# Design review: a nanobody against a fungal stress-response A/B barrel protein

The target is a stress-response A/B barrel domain-containing protein from Agaricomycetes, and the sequence used may be a single domain of it. The site combines a helical stretch, which carries both charged and hydrophobic side chains, with a largely nonpolar patch on neighboring strands. The binder is a 117-residue nanobody.

Target sequence: MSAPIVHIVSFKYKDPAVAPEAARKFAALKDECKLDNGKGAPYIASFAGGSNISPEGMTKGLHQTFVMTFPDIPTRDYYLDHDPAHQAFKDYIFPLVEDAFVFDFKDGSYALAS

Starting nanobody: QVQLQESGGGLVQPGGSLRLSCAASGFTFSSKDMRWYRQAPGEEREFVAFINSDGSRTNYADSVKGRFTISRDNGKNTLYLQMNSLKPEDTAVYFCVAEEEFFLASWGQGTQVTVSS

In silico complex, binder last:
């Protein structure tokens, strides 16, 4: 059984006042993203997100972080490239984001490419 | 050096049509998803239409479905928006937008569309 794929997204908003609504829309993807162009099953295994509460001053200016998991690489690729709910979220978010960080990893895989 | 230049805006009566164009340069146009947004004075930018890199998939805001058609010509590096049955509420500056990596986008300078009698 494959290790889950972790997908991390952090945003810096042009206007921080949008952050609560943006977070609600992002979090809704856990229920709205479904296989088979919306007619199949939900496939995002877990979702967590929040505004920064670290006191360390190391956020790189990013405001909120979201962490989600997918069961495998093909499902993560479907989310990125084909899922209509995800695409609608991108349509909404693009004018609002000043900067972003995205990081994907397979849980338990630590080797770096040489 | 992404460059996006919109054209084709203007004044039109209600019920009329316009075709917007966006000439793209400075990047591989055929590899990028493209969008139109619009912004009326005092309003936030609003999603209008989406087309993926090869043109096989499109999507529209509810307010324009059935009236607007997004298309692209990857041989000419040009994005289009055909706007039919125009209404006064379609009055806005229309922006051509290229999807970049990591939830970032490059924006054109916009073209004004005014729908009034």

All structures and binding effects described here come from computation, not measurement. Residues are numbered sequentially along each chain, not by an antibody scheme.

At the start, the nanobody's framework lies against target D91 and P95, while CDR3 reaches across target K90 and F94 to the strands. Each mutant is made from, and compared with, the best design so far, called the reference.

## 1. F102V

Our calculations indicate that F102V disfavors complex formation. In the reference, this CDR3 phenylalanine rests against target V102. Valine is also hydrophobic but has less reach, which may weaken that contact, although the mutant gives no reliable pose to check. The starting design remains the reference.

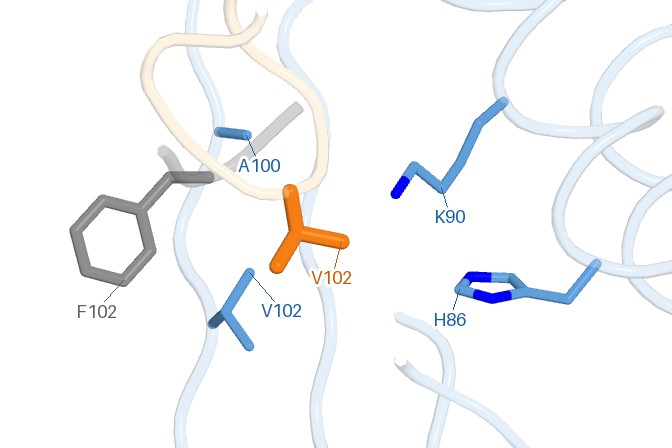
Binder mutation F102V, with the old side chain in gray, the new one in orange, and target H86, K90, A100 and V102 in blue. Here and below, any dashes link polar atoms that lie close in one sampled model; the description keeps to bonds found in a majority of the models.

## 2. N59P, F103T and L104V

Once N59P, F103T and L104V are made, the predicted interaction is severely undermined. Binder N59 in CDR2 only grazes the target, whereas in CDR3, F103 lies among target V9, F11, K90, I93, A100 and V102, and binder L104 meets target D99. Losing the aromatic ring is a plausible cause, but the mutations are not separated and the mutant cannot be placed with confidence. None is kept.

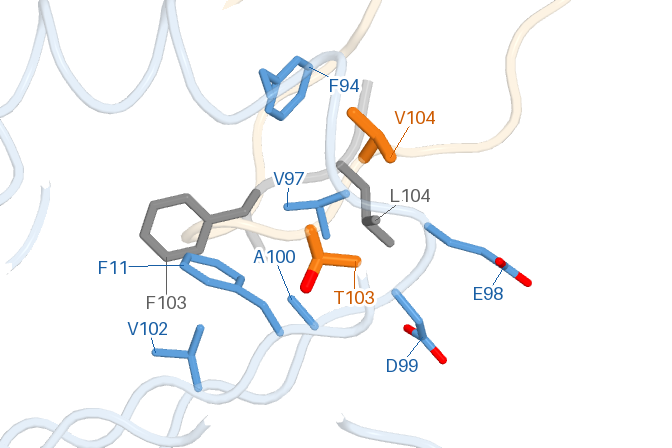
Binder mutations F103T and L104V near target F11, F94, D99, A100 and V102.

## 3. R35F

Taken alone, the R35F mutant is expected to bind far less tightly than the reference. Binder R35 in CDR1 forms a salt bridge with target D91 and leans on target F94, while lying close to the like charge of target K90. Phenylalanine would remove both the repulsion and the bridge. No dependable pose emerges, but the result suggests that the bridge is worth the nearby repulsion, and arginine stays.

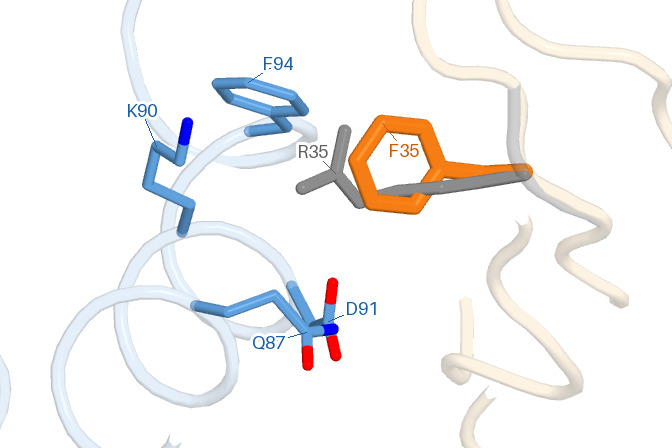
Binder mutation R35F, laid onto the earlier design's pose, with target Q87, K90, D91 and F94.

## 4. N59H, E99V and F103G

The calculations indicate that N59H, E99V and F103G together strongly disfavor the complex. Valine cannot reproduce the salt bridge from binder E99 to target K90, and glycine leaves no side chain where binder F103 covered the strands. Either loss could be costly, and a contribution from the peripheral N59H cannot be excluded. The mutant's placement is uncertain, and it is dropped.

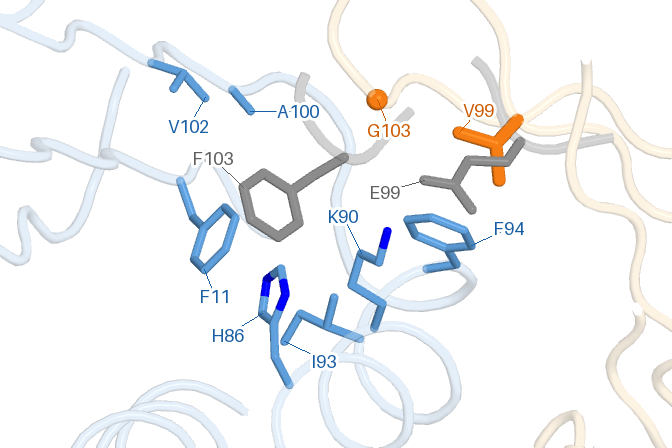
Binder mutations F103G and E99V, laid onto the earlier design's pose, with target F11, K90, I93 and F94.

## 5. F50V, E99V and F103V

With F50V, E99V and F103V in place, the modelled interaction is greatly weakened, and no trustworthy pose remains. In the reference, binder F50 in CDR2 contacts target Q87. The mutant gives up that ring, the charge facing target K90 and the ring against the strands. Small hydrophobic side chains appear inadequate for this set of roles, though their separate costs are unknown. The reference is unchanged.

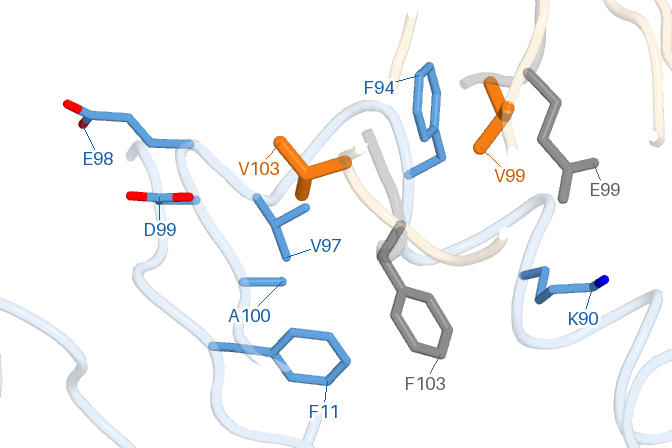
Binder mutations F103V and E99V beside target F11, K90, F94 and A100.

## 6. L104G

By itself, L104G is predicted to make binding much weaker. Binder L104 lies against target D99 in the reference, while the mutant has no well-defined binding geometry. That modest contact hardly explains so large an effect. Glycine also frees the backbone, so it may loosen the loop that presents binder F103. Leucine is retained.

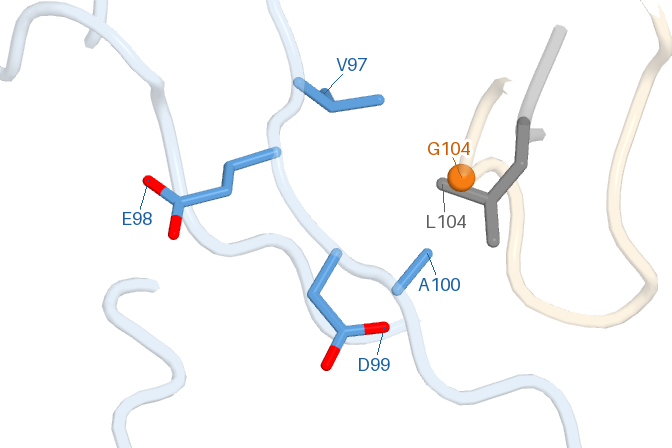
Binder mutation L104G with target V97, E98, D99 and A100.

## 7. E99W

Our calculations show E99W strongly disfavoring complex formation. Binder E99 pairs with target K90 and touches target F94. Tryptophan could in principle lie against that phenylalanine, but it is bulky and offers the lysine no counter-charge. Without a credible pose, crowding and charge loss cannot be told apart. Glutamate stays.

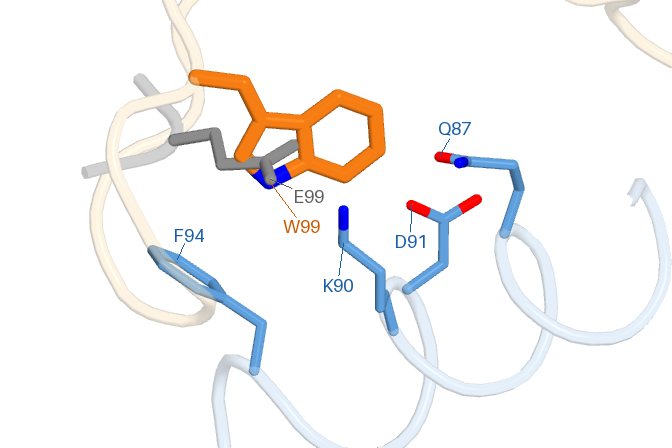
Binder mutation E99W among target Q87, K90, D91 and F94.

## 8. F102E

Once F102E is made, the predicted interaction is greatly strengthened. Where phenylalanine touched target V102, glutamate hydrogen-bonds to target H7 and H86 and rests against target L80 and H86. A carboxylate can accept hydrogen bonds from histidines, so the gain probably comes from engaging polar groups that the ring could not satisfy.

Elsewhere, binder E99 gains packing against target K90, and binder W107 against target F94, while binder R57 loses its hydrogen bond to the backbone of target D81. This mutant becomes the reference.

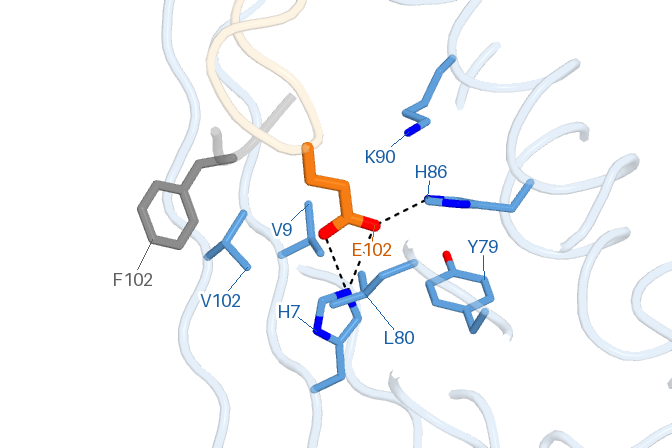
Binder mutation F102E, with the old binder laid onto the new pose, near target H7, L80, H86 and V102.

## 9. E99Q

On its own, the E99Q mutant is expected to bind far less tightly than the new reference. Glutamine still touches target F94 but loses both the salt bridge and the packing with target K90. Binder E102 also loses its contacts with target H7 and L80, and binder Y37 its packing against target D91. Since glutamine is nearly the same size as glutamate, the charge is probably what matters. The mutation is discarded.

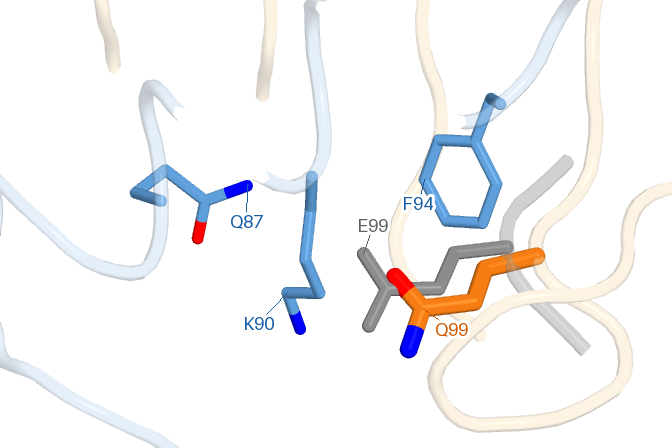
Binder mutation E99Q with target Q87, K90 and F94.

## 10. F103L

The calculations indicate that F103L disfavors the complex. In the current reference, binder F103 contacts target V9, F11, F26, F89, K90 and I93, whereas leucine reaches only V9 and F11. The smaller side chain seems able to cover the strand side of this pocket without spanning it to the helices. It is not adopted.

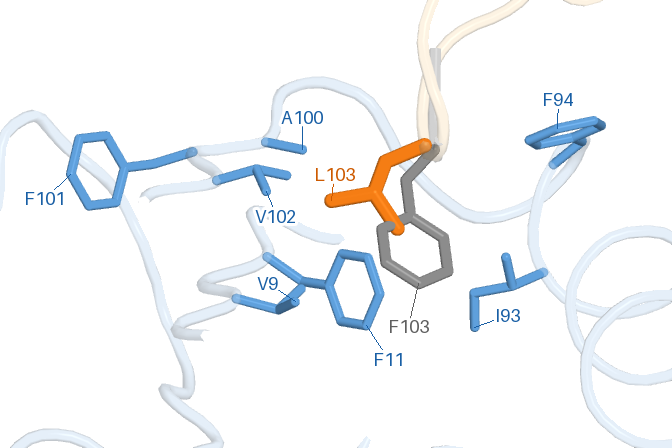
Binder mutation F103L near target V9, F11, I93 and F94.

## 11. R57Y, E102F and F103Y

After R57Y, E102F and F103Y, the computed interaction is much weaker. Binder position 57 goes from glancing contacts to no persistent ones. Binder F102 trades the histidine hydrogen bonds for packing against target A100 and V102, and binder W107 loses target F94. Binder Y103 occupies the pocket and hydrogen-bonds to target Y79 and H86. Given mutant 8, the reversal at binder position 102 is the likeliest cause. The set is rejected.

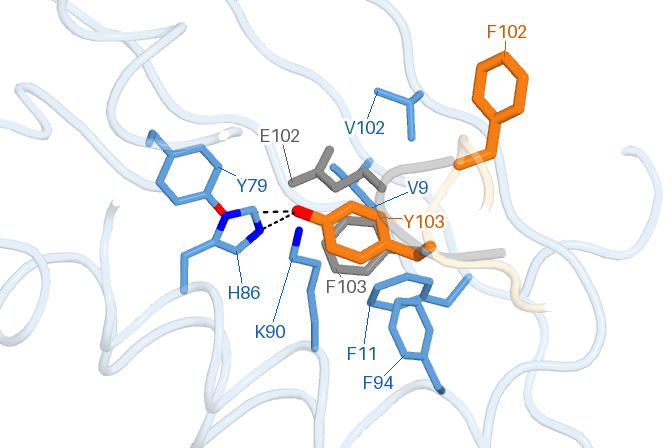
Binder mutations F103Y and E102F with target V9, F11, Y79, H86 and V102.

## 12. E99D

Taken alone, the E99D mutant is predicted to bind less tightly than the reference. Aspartate keeps the salt bridge to target K90 and the contact with target F94, but no longer packs along the lysine. Packing is also lost between binder Y37 and target D91, and between binder E102 and target L80 and H86. The penalty is milder than for glutamine, suggesting that charge comes first and length second. Glutamate is kept.

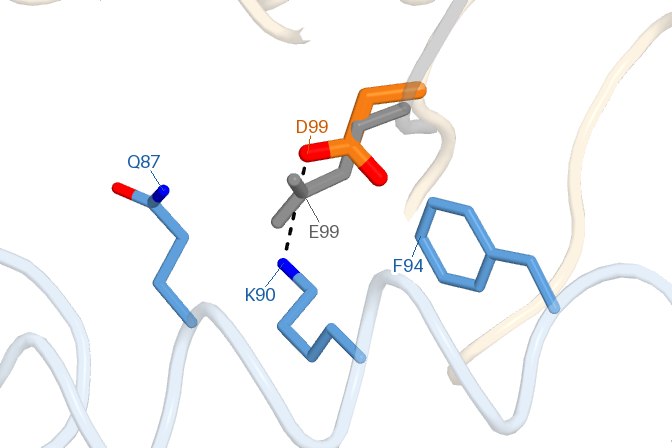
Binder mutation E99D beside target Q87, K90 and F94.

## 13. E101G, F103Y and A105P

Our calculations indicate that E101G, F103Y and A105P together favor complex formation. Binder Y103 keeps most of the pocket contacts, exchanges target F26 for target V102, and adds a hydrogen bond to target H86. Binder P105 meets target F94 as alanine did, and may stiffen the loop. E101G removes a charge that only brushed the same phenylalanine.

Binder E102 loses its packing against target L80 but keeps its hydrogen bonds. No single mutation can take the credit, and all three pass into the new reference.

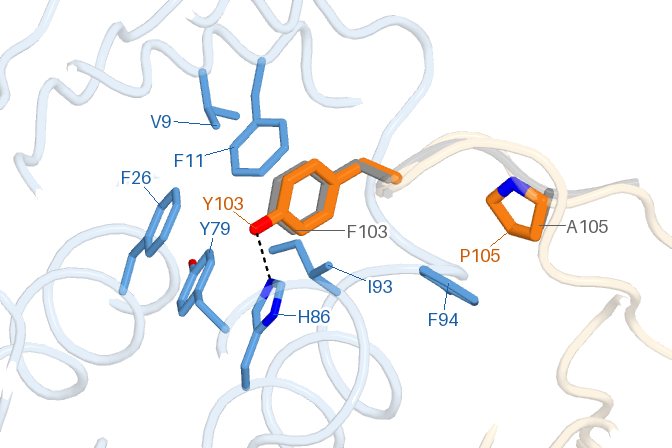
Binder mutations F103Y and A105P among target V9, F11, F26, H86, I93 and F94.

## 14. D54S

Once D54S is made, the predicted interaction stays about as it is in the reference. Neither aspartate nor serine at this CDR2 position makes lasting contact with the target, which fits the indifference to losing the charge. The mutation is not carried forward.

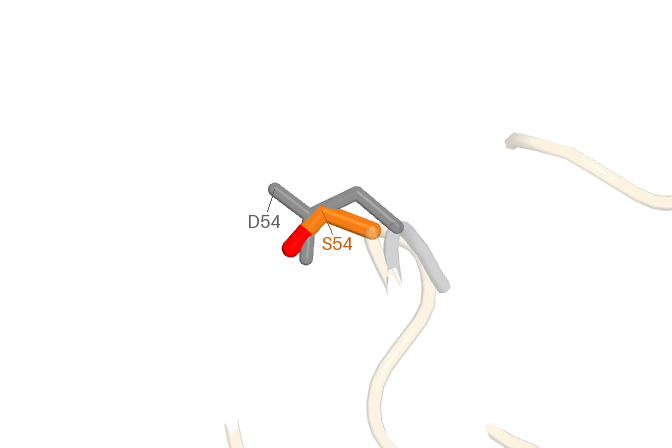
Binder mutation D54S, with no target residue close enough to be drawn.

## 15. E99V, E102D and Y103H

Taken as a set, E99V, E102D and Y103H are expected to weaken binding sharply. They remove the charge paired with target K90, shorten the acid that reaches target H7 and H86, and put a smaller, more polar ring in place of the one against target V9 and F11. Each could hurt, but the pose is too uncertain to show which contacts survive. The reference stands.

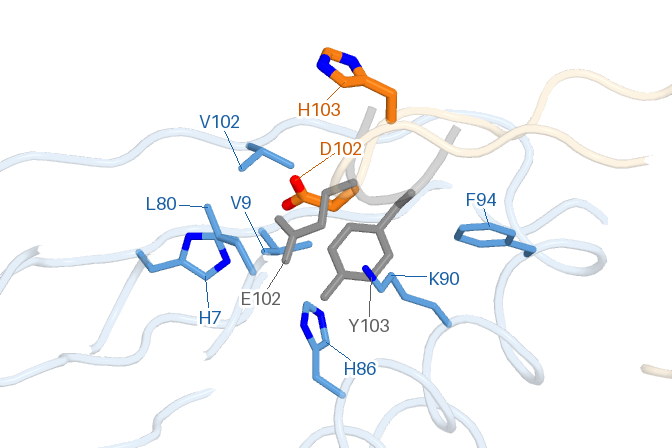
Binder mutations Y103H and E102D, laid onto the earlier design's pose, with target H7, V9, L80 and H86.

## 16. E100L

By our calculations, E100L favors complex formation. Neither side chain touches the target consistently, so direct contacts do not explain the gain. Elsewhere, binder R57 gains a hydrogen bond to the backbone of target H82, and binder E102 regains target L80, while binder L104 loses target D99 and A100. Removing a charge from this acidic stretch of CDR3 may alter how the loop settles. The mutant becomes the reference.

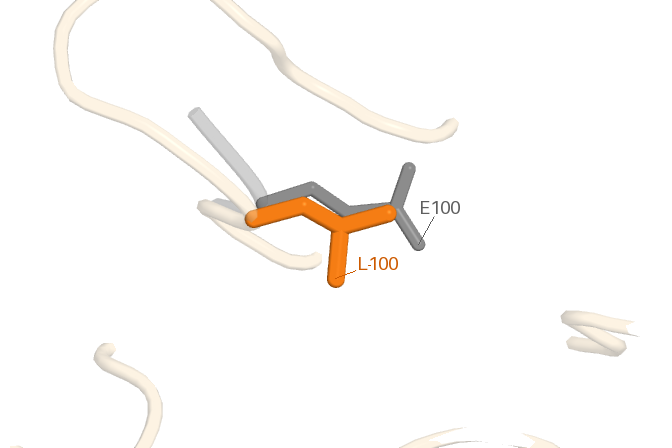
Binder mutation E100L, with no target residue near enough to appear.

## 17. R35I

Once R35I is made, the modelled interaction is badly undermined, and the nanobody has no convincing placement. Isoleucine might offer nonpolar surface to target F94, but it cannot replace the salt bridge to target D91. Aromatic and aliphatic replacements have now fared alike, which points to a need for arginine's charge or reach. Arginine is retained.

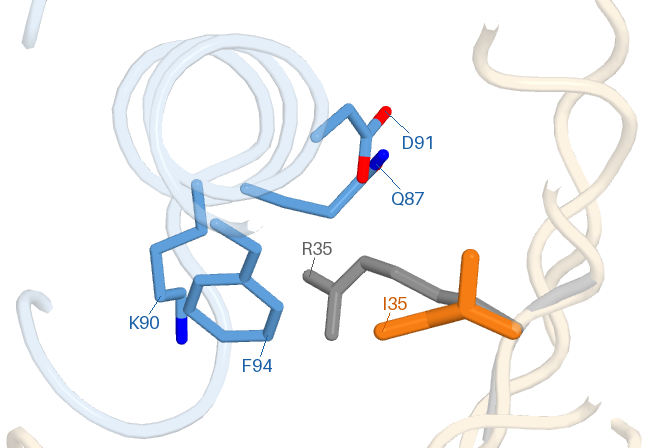
Binder mutation R35I, laid onto the earlier design's pose, near target K90, D91 and F94.

## 18. F50N, E99W and E102T

The mutant combining F50N, E99W and E102T is predicted to bind far less tightly than the reference. It lacks the ring against target Q87, the acid facing target K90 and the acid linking target H7 and H86, and its pose is unresolved. E99W alone was very costly in the starting design and may be enough here, though the other mutations could add to the loss. None is kept.

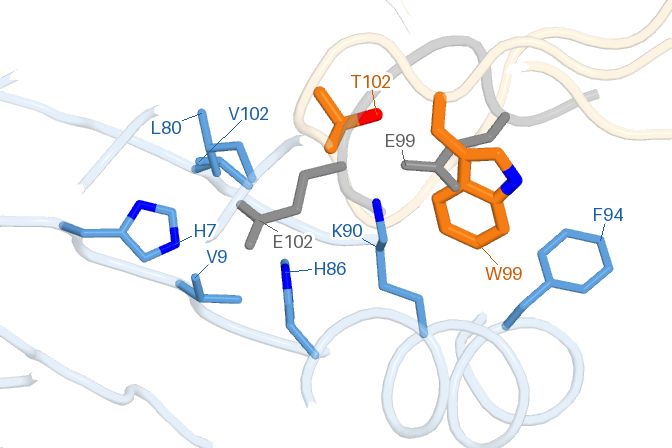
Binder mutations E102T and E99W with target H7, L80, H86, K90 and F94.

## 19. R57Y

Our calculations indicate that R57Y is roughly neutral toward complex formation. The hydrogen bond from binder R57 to the backbone of target H82 gives way to light contact with target P84 and Q87. That bond therefore seems to contribute little, and it is a doubtful explanation for the gain with E100L. The reference is unchanged.

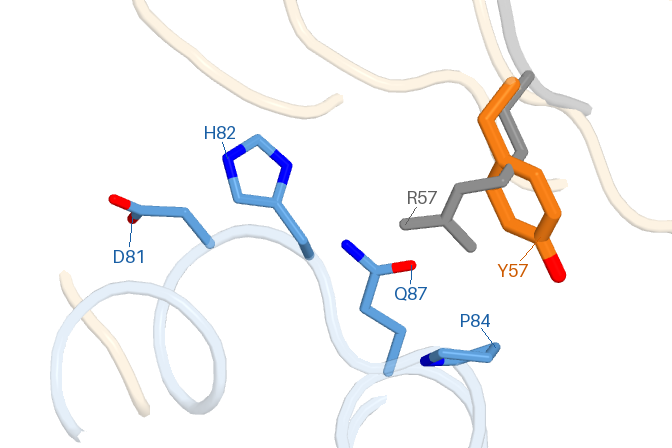
Binder mutation R57Y beside target D81, H82, P84 and Q87.

## The final design and what the target wants

The best design overall is mutant 16, which carries E100L, E101G, F102E, F103Y and A105P, all in CDR3. It is predicted to bind far better than the starting nanobody, and its interface is modelled with confidence.

Final nanobody: QVQLQESGGGLVQPGGSLRLSCAASGFTFSSKDMRWYRQAPGEEREFVAFINSDGSRTNYADSVKGRFTISRDNGKNTLYLQMNSLKPEDTAVYFCVAELGEYLPSWGQGTQVTVSS

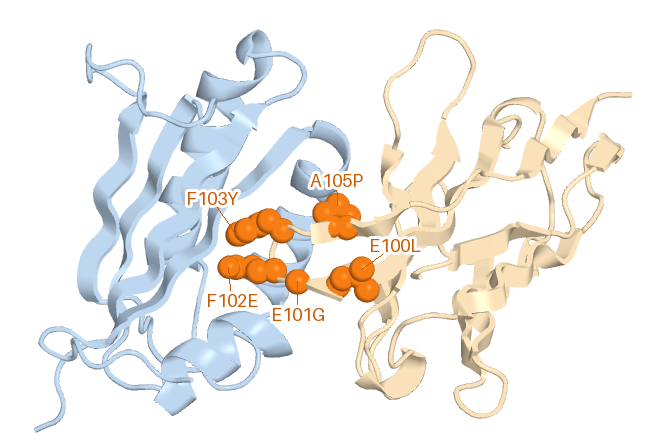
The whole final complex, with the target in pale blue, the binder in pale orange and the side chains that differ from the start as orange spheres.

The predictions favor complementary charges along the target's helix: arginine at binder position 35 for target D91, and glutamate at binder position 99 for target K90. A further glutamate at binder position 102, reaching target H7 and H86, gives the largest predicted gain. Beside it, binder position 103 is best served by a large aromatic ring spanning the pocket from target V9 and F11 to F89 and I93. Tyrosine there can also hydrogen-bond to target H86, although its advantage over phenylalanine is not isolated.

Around this core, binder Y37, R45, F47, F50, P105 and W107 cover target Q87, D91, F94 and P95, but none is tested alone. Leucine is favored over glutamate at binder position 100, apparently indirectly, and binder positions 54 and 57 tolerate the single mutations tried.

The predictions argue against hydrophobic replacements for the binder's three key charged residues, against neutralizing or shortening its E99, against a smaller side chain at its position 103, and against glycine at its position 104.